# Side-chain changes in a minibinder against a DUF4157 protein

Our target is a DUF4157 domain-containing protein from Micrococcaceae, possibly just one domain of it: MSGMWKTRAALNWVNLSTLLGLAVARAARCPVDRGPHGLWLARDYPWAFPAGGAFTVGSVILARPGLSVESDPRLLAHEARHAAQYAACLGLPFLLFYGLCAAYSVWRTGSPALANPFERDAGLEAGGYIGPQDQDRF

Our starting design is a minibinder of 75 residues: QHLIKLYQTPLLILKYEDKYIDLEADAADEKKAAEEAGEGAEEKKEAIEEKAEEKAKEYDKEFAENLKKILLSNQ

The two are predicted to dock like this:
């Protein structure tokens, strides 16, 4: 079904999460380009938080210097799954749920990702392999 | 109950968007591997695209069936 991304994109505009993502990119002085599936790609994200190579706010994917999300289909799919999670959780409430799940994951495993259902959903479905730690921590 | 039923169709759409994006990512990886192998790369890429189109048609059918289930259950 071509065009299904239009629903996710619209939901993330209405719930304000895409606006927040663009505001973060502007504040961090990231160049922003249009990506596939109605996504926005912000490059050269300079700040230490959040940890990791790329992250998503609404329909905006922000990537660290030297990382090209467009050239890594698995990473693109992983971050696009987070955009869908924003839409499914009505936007900014997703951040609360993600944070609670991240805190739970830190408590269980020492990592904010390994027992976080949102990260497991994004990683398992994206086709990128998660290291043995992701599977062994449960 | 009414809020959950209201969001069932958007959630289904989000789920199938994810499946199509995953399908595109899988196909891209397979085509990249076929190009790196060199031998018969163009024929392999065509087969990969045909397989992806067949899978997409399967997703179309699954989506329609699941949507029908949602609509019937909300009567």
């Amino acid at each position: 079904m071509s065009g299904m991304w239009k629903t996710r994109a619209a939901l993330n505009w209405v719930n304000l999460s895409t606006l927040l993502g663009l505001a973060v990119a502007r504040a961090a002085r990231c160049p922003v380009d249009r990506g596939p599936h109605g996504l926005w790609l912000a490059r050269d994200y300079p700040w230490a938080f959040p940890a990791g190579g790329a992250f998503t706010v609404g329909s905006v994917i922000l990537a660290r210097p030297g990382l090209s999300v467009e050239s890594d289909p698995r990473l693109l799919a992983h971050e696009a799954r987070h955009a869908a999670q924003y839409a499914a959780c009505l936007g900014l409430p997703f951040l609360l749920f993600y944070g609670l799940c991240a805190a739970y994951s830190v408590w269980r495993t020492g990592s904010p990702a390994l027992a976080n259902p949102f990260e497991r959903d994004a990683g398992l479905e994206a086709g990128g392999y998660i290291g043995p730690q992701d599977q062994d921590r449960f | 109950q009414h809020l959950i039923k209201l969001y069932q169709t958007p959630l289904l759409i989000l789920k199938y968007e994810d499946k199509y994006i995953d399908l595109e990512a899988d196909a891209a990886d397979e085509k990249k591997a076929a190009e790196e192998a060199g031998e018969g790369a163009e024929e392999k890429k065509e087969a990969i695209e045909e397989k992806a189109e067949e899978k997409a048609k399967e997703y179309d059918k699954e989506f329609a069936e699941n949507l029908k289930k949602i609509l019937l259950s909300n009567q």

Let's look at the site, which is mostly helical. The target offers nonpolar surface around M4, A87 and A88, and P73, interspersed with the positive charges of R8, R74 and R81. The binder lays its first helix across this surface, while F63 reaches in from its second helix.

All structures and binding outcomes here are predicted, and none is measured. We compare each variant with the reference, the best design so far, beginning with the starting design. Every change is in the binder.

## D18H

With D18H, the binder ends up binding far worse in the prediction. In the reference, D18 on the first helix forms a salt bridge with the target's R81. Histidine has no negative charge to offer, which may be the cost in this particular sequence. The variant cannot be placed reliably on the target, so its new contacts are unknown.

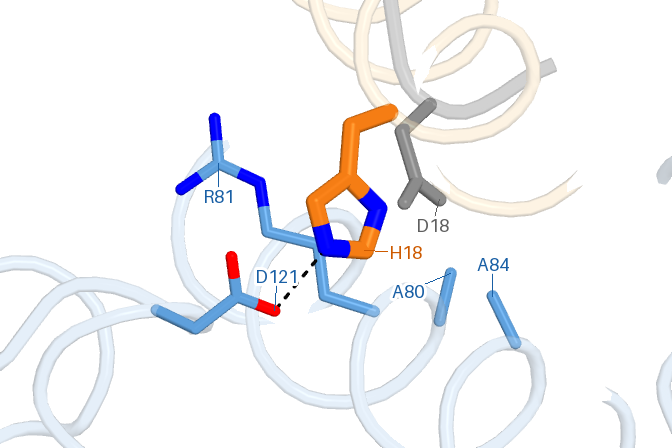
D18H is shown with the old side chain in gray, the new one in orange, and target residues A80, R81, A84 and D121 in blue. These views use one predicted model apiece and draw its polar contacts as dashes; a bond that most other predictions lack is treated as absent in the text.

## I21V

From what the model says, I21V likely diminishes binding severely. I21, on the first helix, rests against the target's H37, A77 and A80. Valine is also branched but is one carbon smaller, so it may leave that space underfilled, although no trustworthy complex emerges to confirm this.

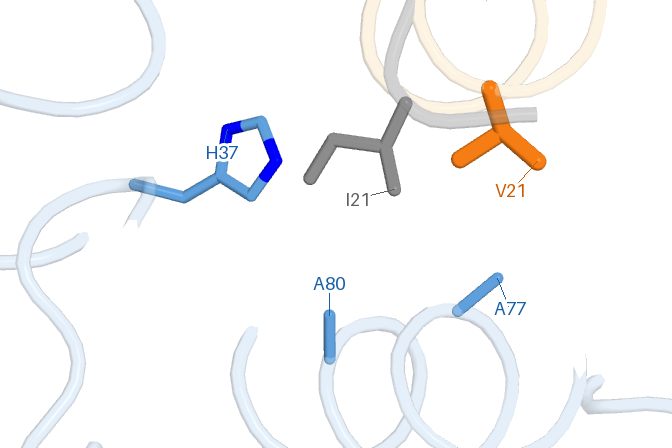
I21V appears with target residues H37, A77 and A80.

## Y20L

Computationally, the binder carrying Y20L binds very unfavorably compared with the reference. Y20, on the same helix, lies against the target's M1 and M4. Methionine associates well with aromatic rings, and leucine probably cannot replace that broad face. Where the leucine would sit is uncertain.

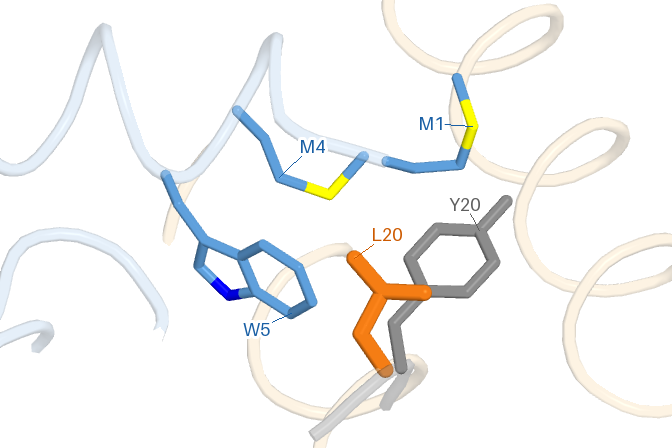
Y20L appears with target residues M1, M4 and W5.

## D18L and A25M

For binding to the target, D18L with A25M is predicted to be harmful. Leucine gives up the salt bridge to the target's R81, and methionine puts a long side chain where a small alanine meets the target's P73. With two changes and no dependable structure, we cannot separate lost charge from possible crowding.

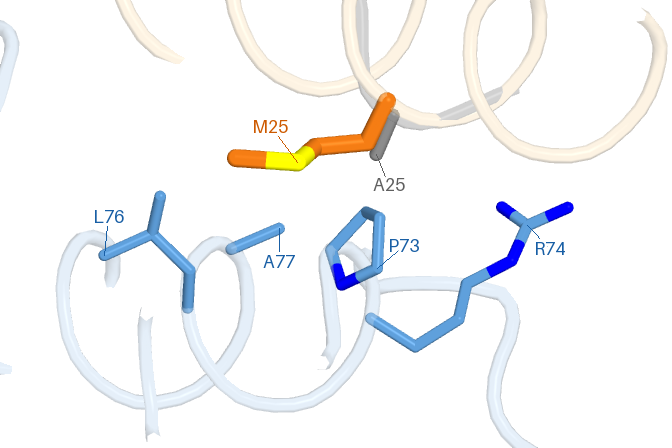
A25M is shown near target residues P73, R74, L76 and A77, with the variant laid onto the reference's pose.

## E17N and E24Q

The variant with E17N and E24Q, modelled with the target, is seemingly a much weaker binder. In the reference, E17 touches the target's W5 and forms a salt bridge with its R8, while E24 hydrogen-bonds to the target's H37. Glutamine could still hydrogen-bond, but asparagine is both shorter and neutral. The lost salt bridge is therefore a suspect, though the new contacts are unresolved.

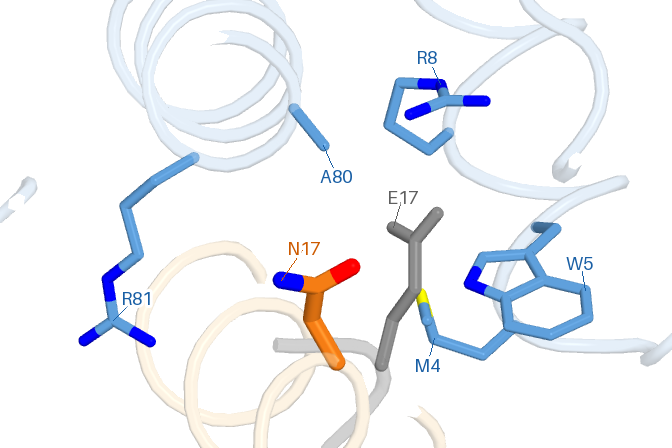
E17N appears among target residues M4, W5, R8, A80 and R81.

## E17M and D22H

As for E17M with D22H, the modelled binder ends up binding far worse. Two acids leave the first helix: E17, the partner of the target's R8, and D22, a partner of its R81. Methionine has the length of glutamate, but neither replacement can form those salt bridges. That may be why the variant finds no convincing position.

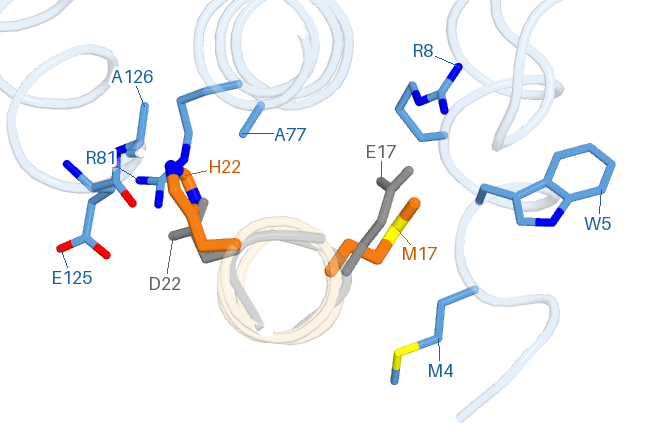
E17M and D22H are laid onto the reference's pose, near target residues including W5, R8, A77 and R81.

## I13L

The model suggests that I13L sharply diminishes binding. I13, on the first helix, nestles against the target's M4 and T7. Leucine has the same size and similar hydrophobicity but branches one carbon farther out. We have no reliable view of its contacts, so we can only infer that shape matters here.

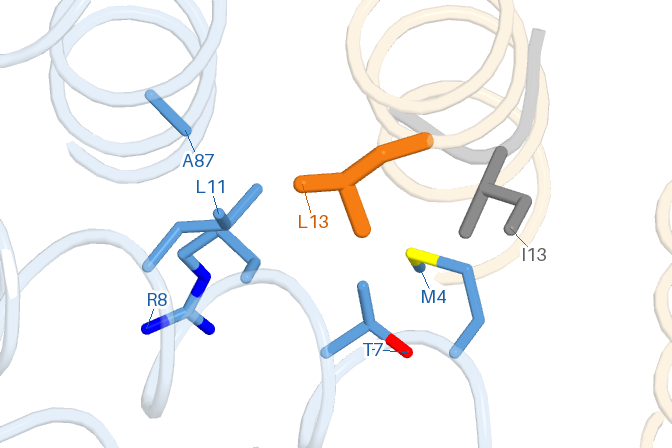
I13L appears with target residues M4, T7, R8, L11 and A87.

## Y7F and A28M

In the computation, the binder carrying Y7F and A28M compares very unfavorably with the reference. Y7 hydrogen-bonds to the backbone of the target's A87 and leans on its A88 and L90. Much farther along the helix, A28 meets the target's P73. Phenylalanine lacks the hydroxyl and methionine adds bulk, and either might explain why no clear binding arrangement appears.

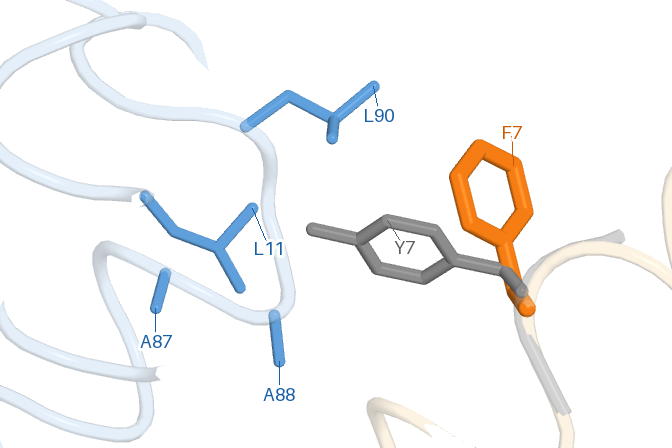
Y7F appears with target residues L11, A87, A88 and L90.

## E17Y and K32L

For binding, E17Y with K32L is expected to be very harmful. K32 only grazes the target's S71, whereas E17 pairs with the target's R8. A bulky, neutral ring in place of that acid seems the likelier problem, but the changes come together and their new contacts cannot be trusted.

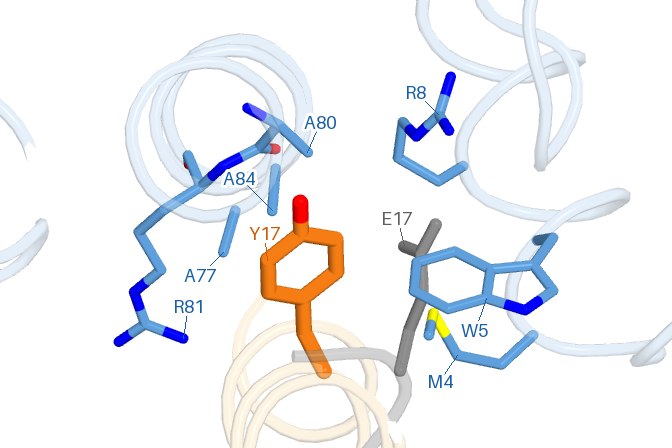
E17Y is shown among target residues including M4, W5, R8 and R81.

## L14E and D18E

Modelled with the target, the variant with L14E and D18E looks like a much weaker binder. L14 fits against the target's R8, A87 and A88, where a partly buried charge could be costly even with an arginine nearby. D18E keeps the charge that pairs with the target's R81 but lengthens its reach. The complex is too uncertain to tell these effects apart.

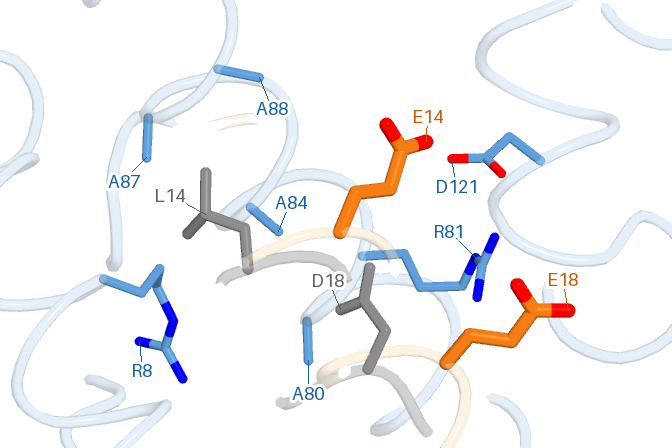
L14E and D18E appear with target residues including R8, R81, A87 and A88.

## E17Q and Y20R

With E17Q and Y20R, predicted binding ends up far worse. Glutamine keeps the shape of E17 without the charge that attracts the target's R8. Arginine replaces the ring beside the target's M1 and M4, bringing positive charge toward an arginine-rich site. Both are plausible costs, though neither side chain can be located with confidence.

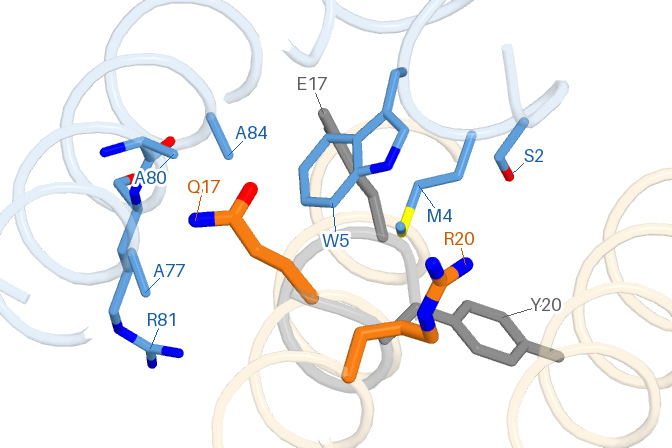
E17Q and Y20R appear with target residues including S2, M4, W5 and R81.

## D60M

According to the model, D60M likely diminishes binding. D60 sits on the second helix and only brushes the target's M1, and the variant has no well-defined placement. The contacts do not explain this result.

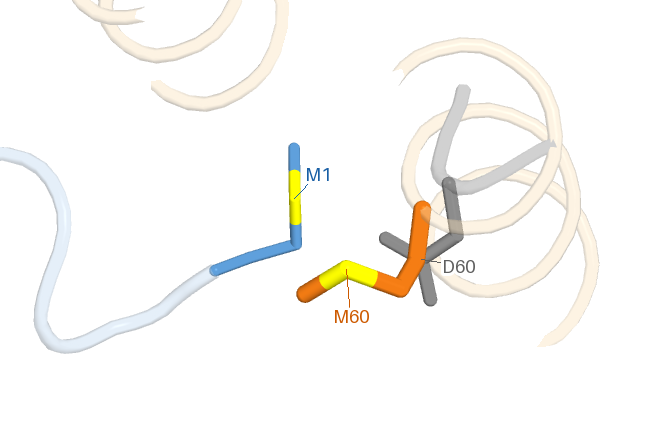
D60M is shown with the target's M1.

## Y7L and F63Y

Computationally, the binder carrying Y7L and F63Y binds less favorably than the reference. Leucine removes both the ring and the hydroxyl that bonds to the target's A87. On the second helix, tyrosine adds a polar group to a ring that contacts the target's M4. Either could hurt, and the new geometry remains unsettled.

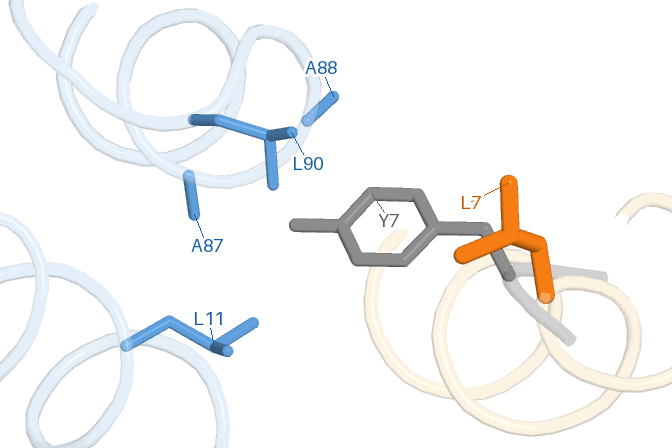
Y7L appears with target residues L11, A87, A88 and L90.

## D22Q

For binding to the target, D22Q is predicted to be detrimental. Our reference is still the starting design, in which D22 forms a salt bridge with the target's R81. Neutral glutamine presumably costs that attraction, although we get no reliable picture of what it does instead.

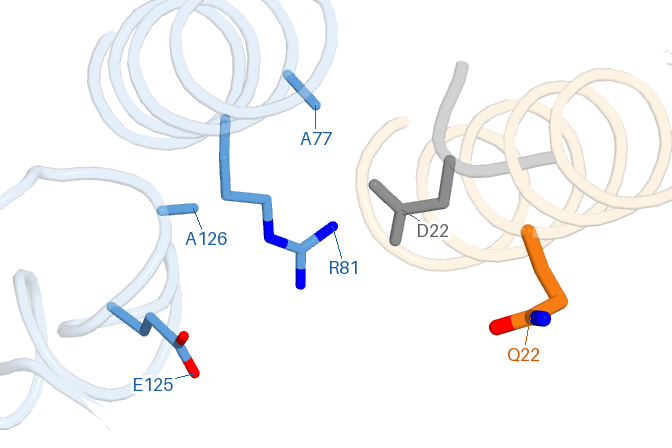
D22Q appears with target residues A77, R81, E125 and A126.

## D29V

The D29V variant, modelled in complex with the target, is seemingly a stronger binder. D29, on the first helix, lies against the target's R74 and forms a salt bridge with it. Valine gives up the bridge, stays against R74 and also reaches the target's P73. Nonpolar contact with the proline ring may be worth more than the charge pair here. This variant becomes the reference.

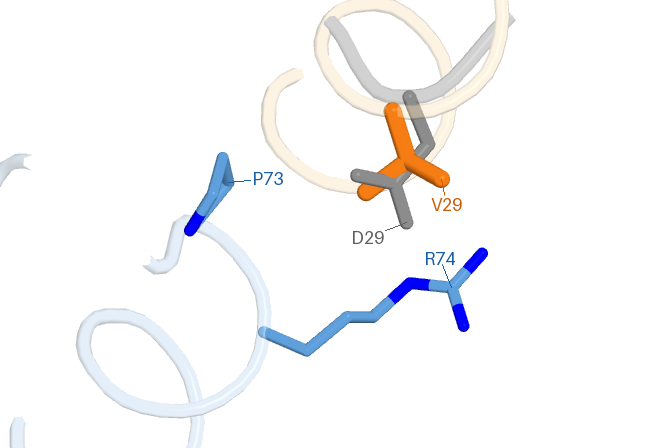
D29V appears with target residues P73 and R74.

## P10I and D18H

As for P10I with D18H, the binder ends up binding far better in the prediction. H18 stays against the target's R81, without the salt bridge. I10, like the proline before it, only skims the target's L11.

Now look at the neighbors. The binder's L14 gains a backbone hydrogen bond to the target's R81 and a contact with its A84. The binder's Y7 moves its hydrogen bond from the backbone of target A87 to that of A88, and loses its packing against A88 and L90.

Remember that D18H alone fares badly in the starting design. Proline disrupts helices, so replacing it may let the first helix settle in a way that suits histidine. But P10I is never tried alone, and V29 is now present too, so we cannot assign the credit. Both changes join D29V in the reference.

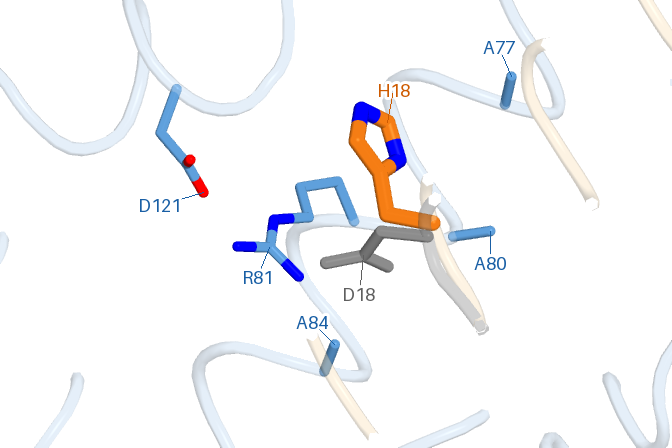
D18H appears with target residues A77, A80, R81, A84 and D121.

## L11F and E17F

From what the model says, L11F with E17F likely weakens binding greatly. In the reference, the binder's L11 touches the target's A88, while E17 lies against the target's M4 and W5 and keeps its salt bridge to R8. The rings may crowd these spots, and that bridge cannot form. No credible complex results, and we keep the reference.

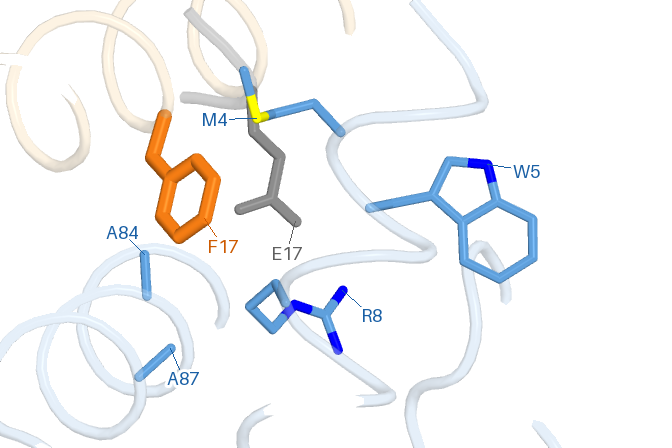
E17F appears with target residues M4, W5, R8, A84 and A87.

## D22Q and L67K

Computationally, the binder carrying D22Q and L67K binds favorably compared with the reference. In this reference, D22 no longer bridges to the target's R81 and merely brushes its A77. Q22 makes similarly light contact with the target's R74 and A77. Having no bridge to lose may be why D22Q is acceptable here, unlike in the starting design.

Position 67, on the second helix, has no lasting target contact as either leucine or lysine. The contacts thus leave the gain unexplained, and both changes are carried forward.

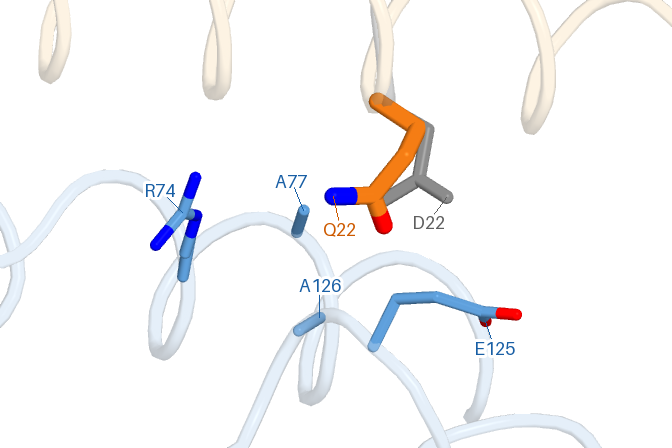
D22Q appears with target residues R74, A77, E125 and A126.

## P10I, D18H, D22Q, D29V and L67K together

The best design overall carries these five changes. It is predicted to bind far better than the starting design, with a confidently modelled interface.

Here is its sequence: QHLIKLYQTILLILKYEHKYIQLEADAAVEKKAAEEAGEGAEEKKEAIEEKAEEKAKEYDKEFAENKKKILLSNQ

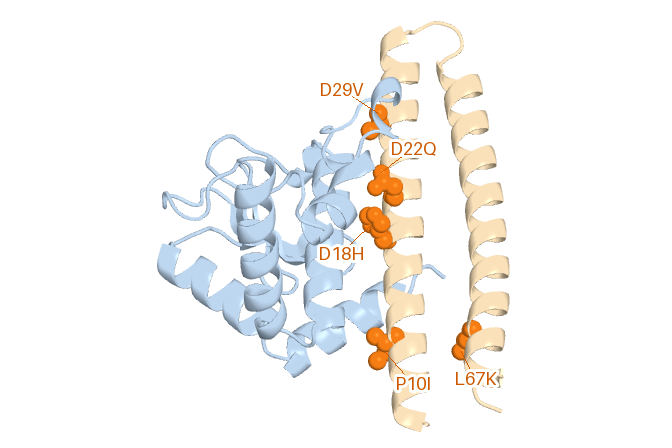
The whole final complex is shown with the target in pale blue, the binder in pale orange, and the side chains that differ from the start as orange spheres.

So what does this target want from a binder? The predictions favor one long helix with closely fitted nonpolar side chains. That means isoleucine at 13 against the target's M4 and T7, isoleucine at 21 against its H37 and A77, and leucines at 11 and 14 around its A88. The binder's aromatic Y16, Y20 and F63 gather around the target's M4, while alanines at 25 and 28 and valine at 29 cover the target's P73 and R74.

For polar contacts, the favored design keeps E17 for the target's R8, E24 for its H37, D26 for its R74, and Y7 for the backbone of its A88. Every variant that replaces E17 is predicted to bind far worse, though each also carries another change. Positions 18 and 22 depend on context: histidine and glutamine are disfavored singly in the starting design, yet both belong to the best one, which also has isoleucine in place of proline at 10.

The predictions argue against reshaping I13, shortening I21, trading the ring of Y20 for leucine, or putting methionine at 60. More tentatively, because the evidence comes from paired changes, they disfavor removing the acid at 17, losing the hydroxyl at 7, placing a charge at 14, and adding bulk at 11, 25 or 28.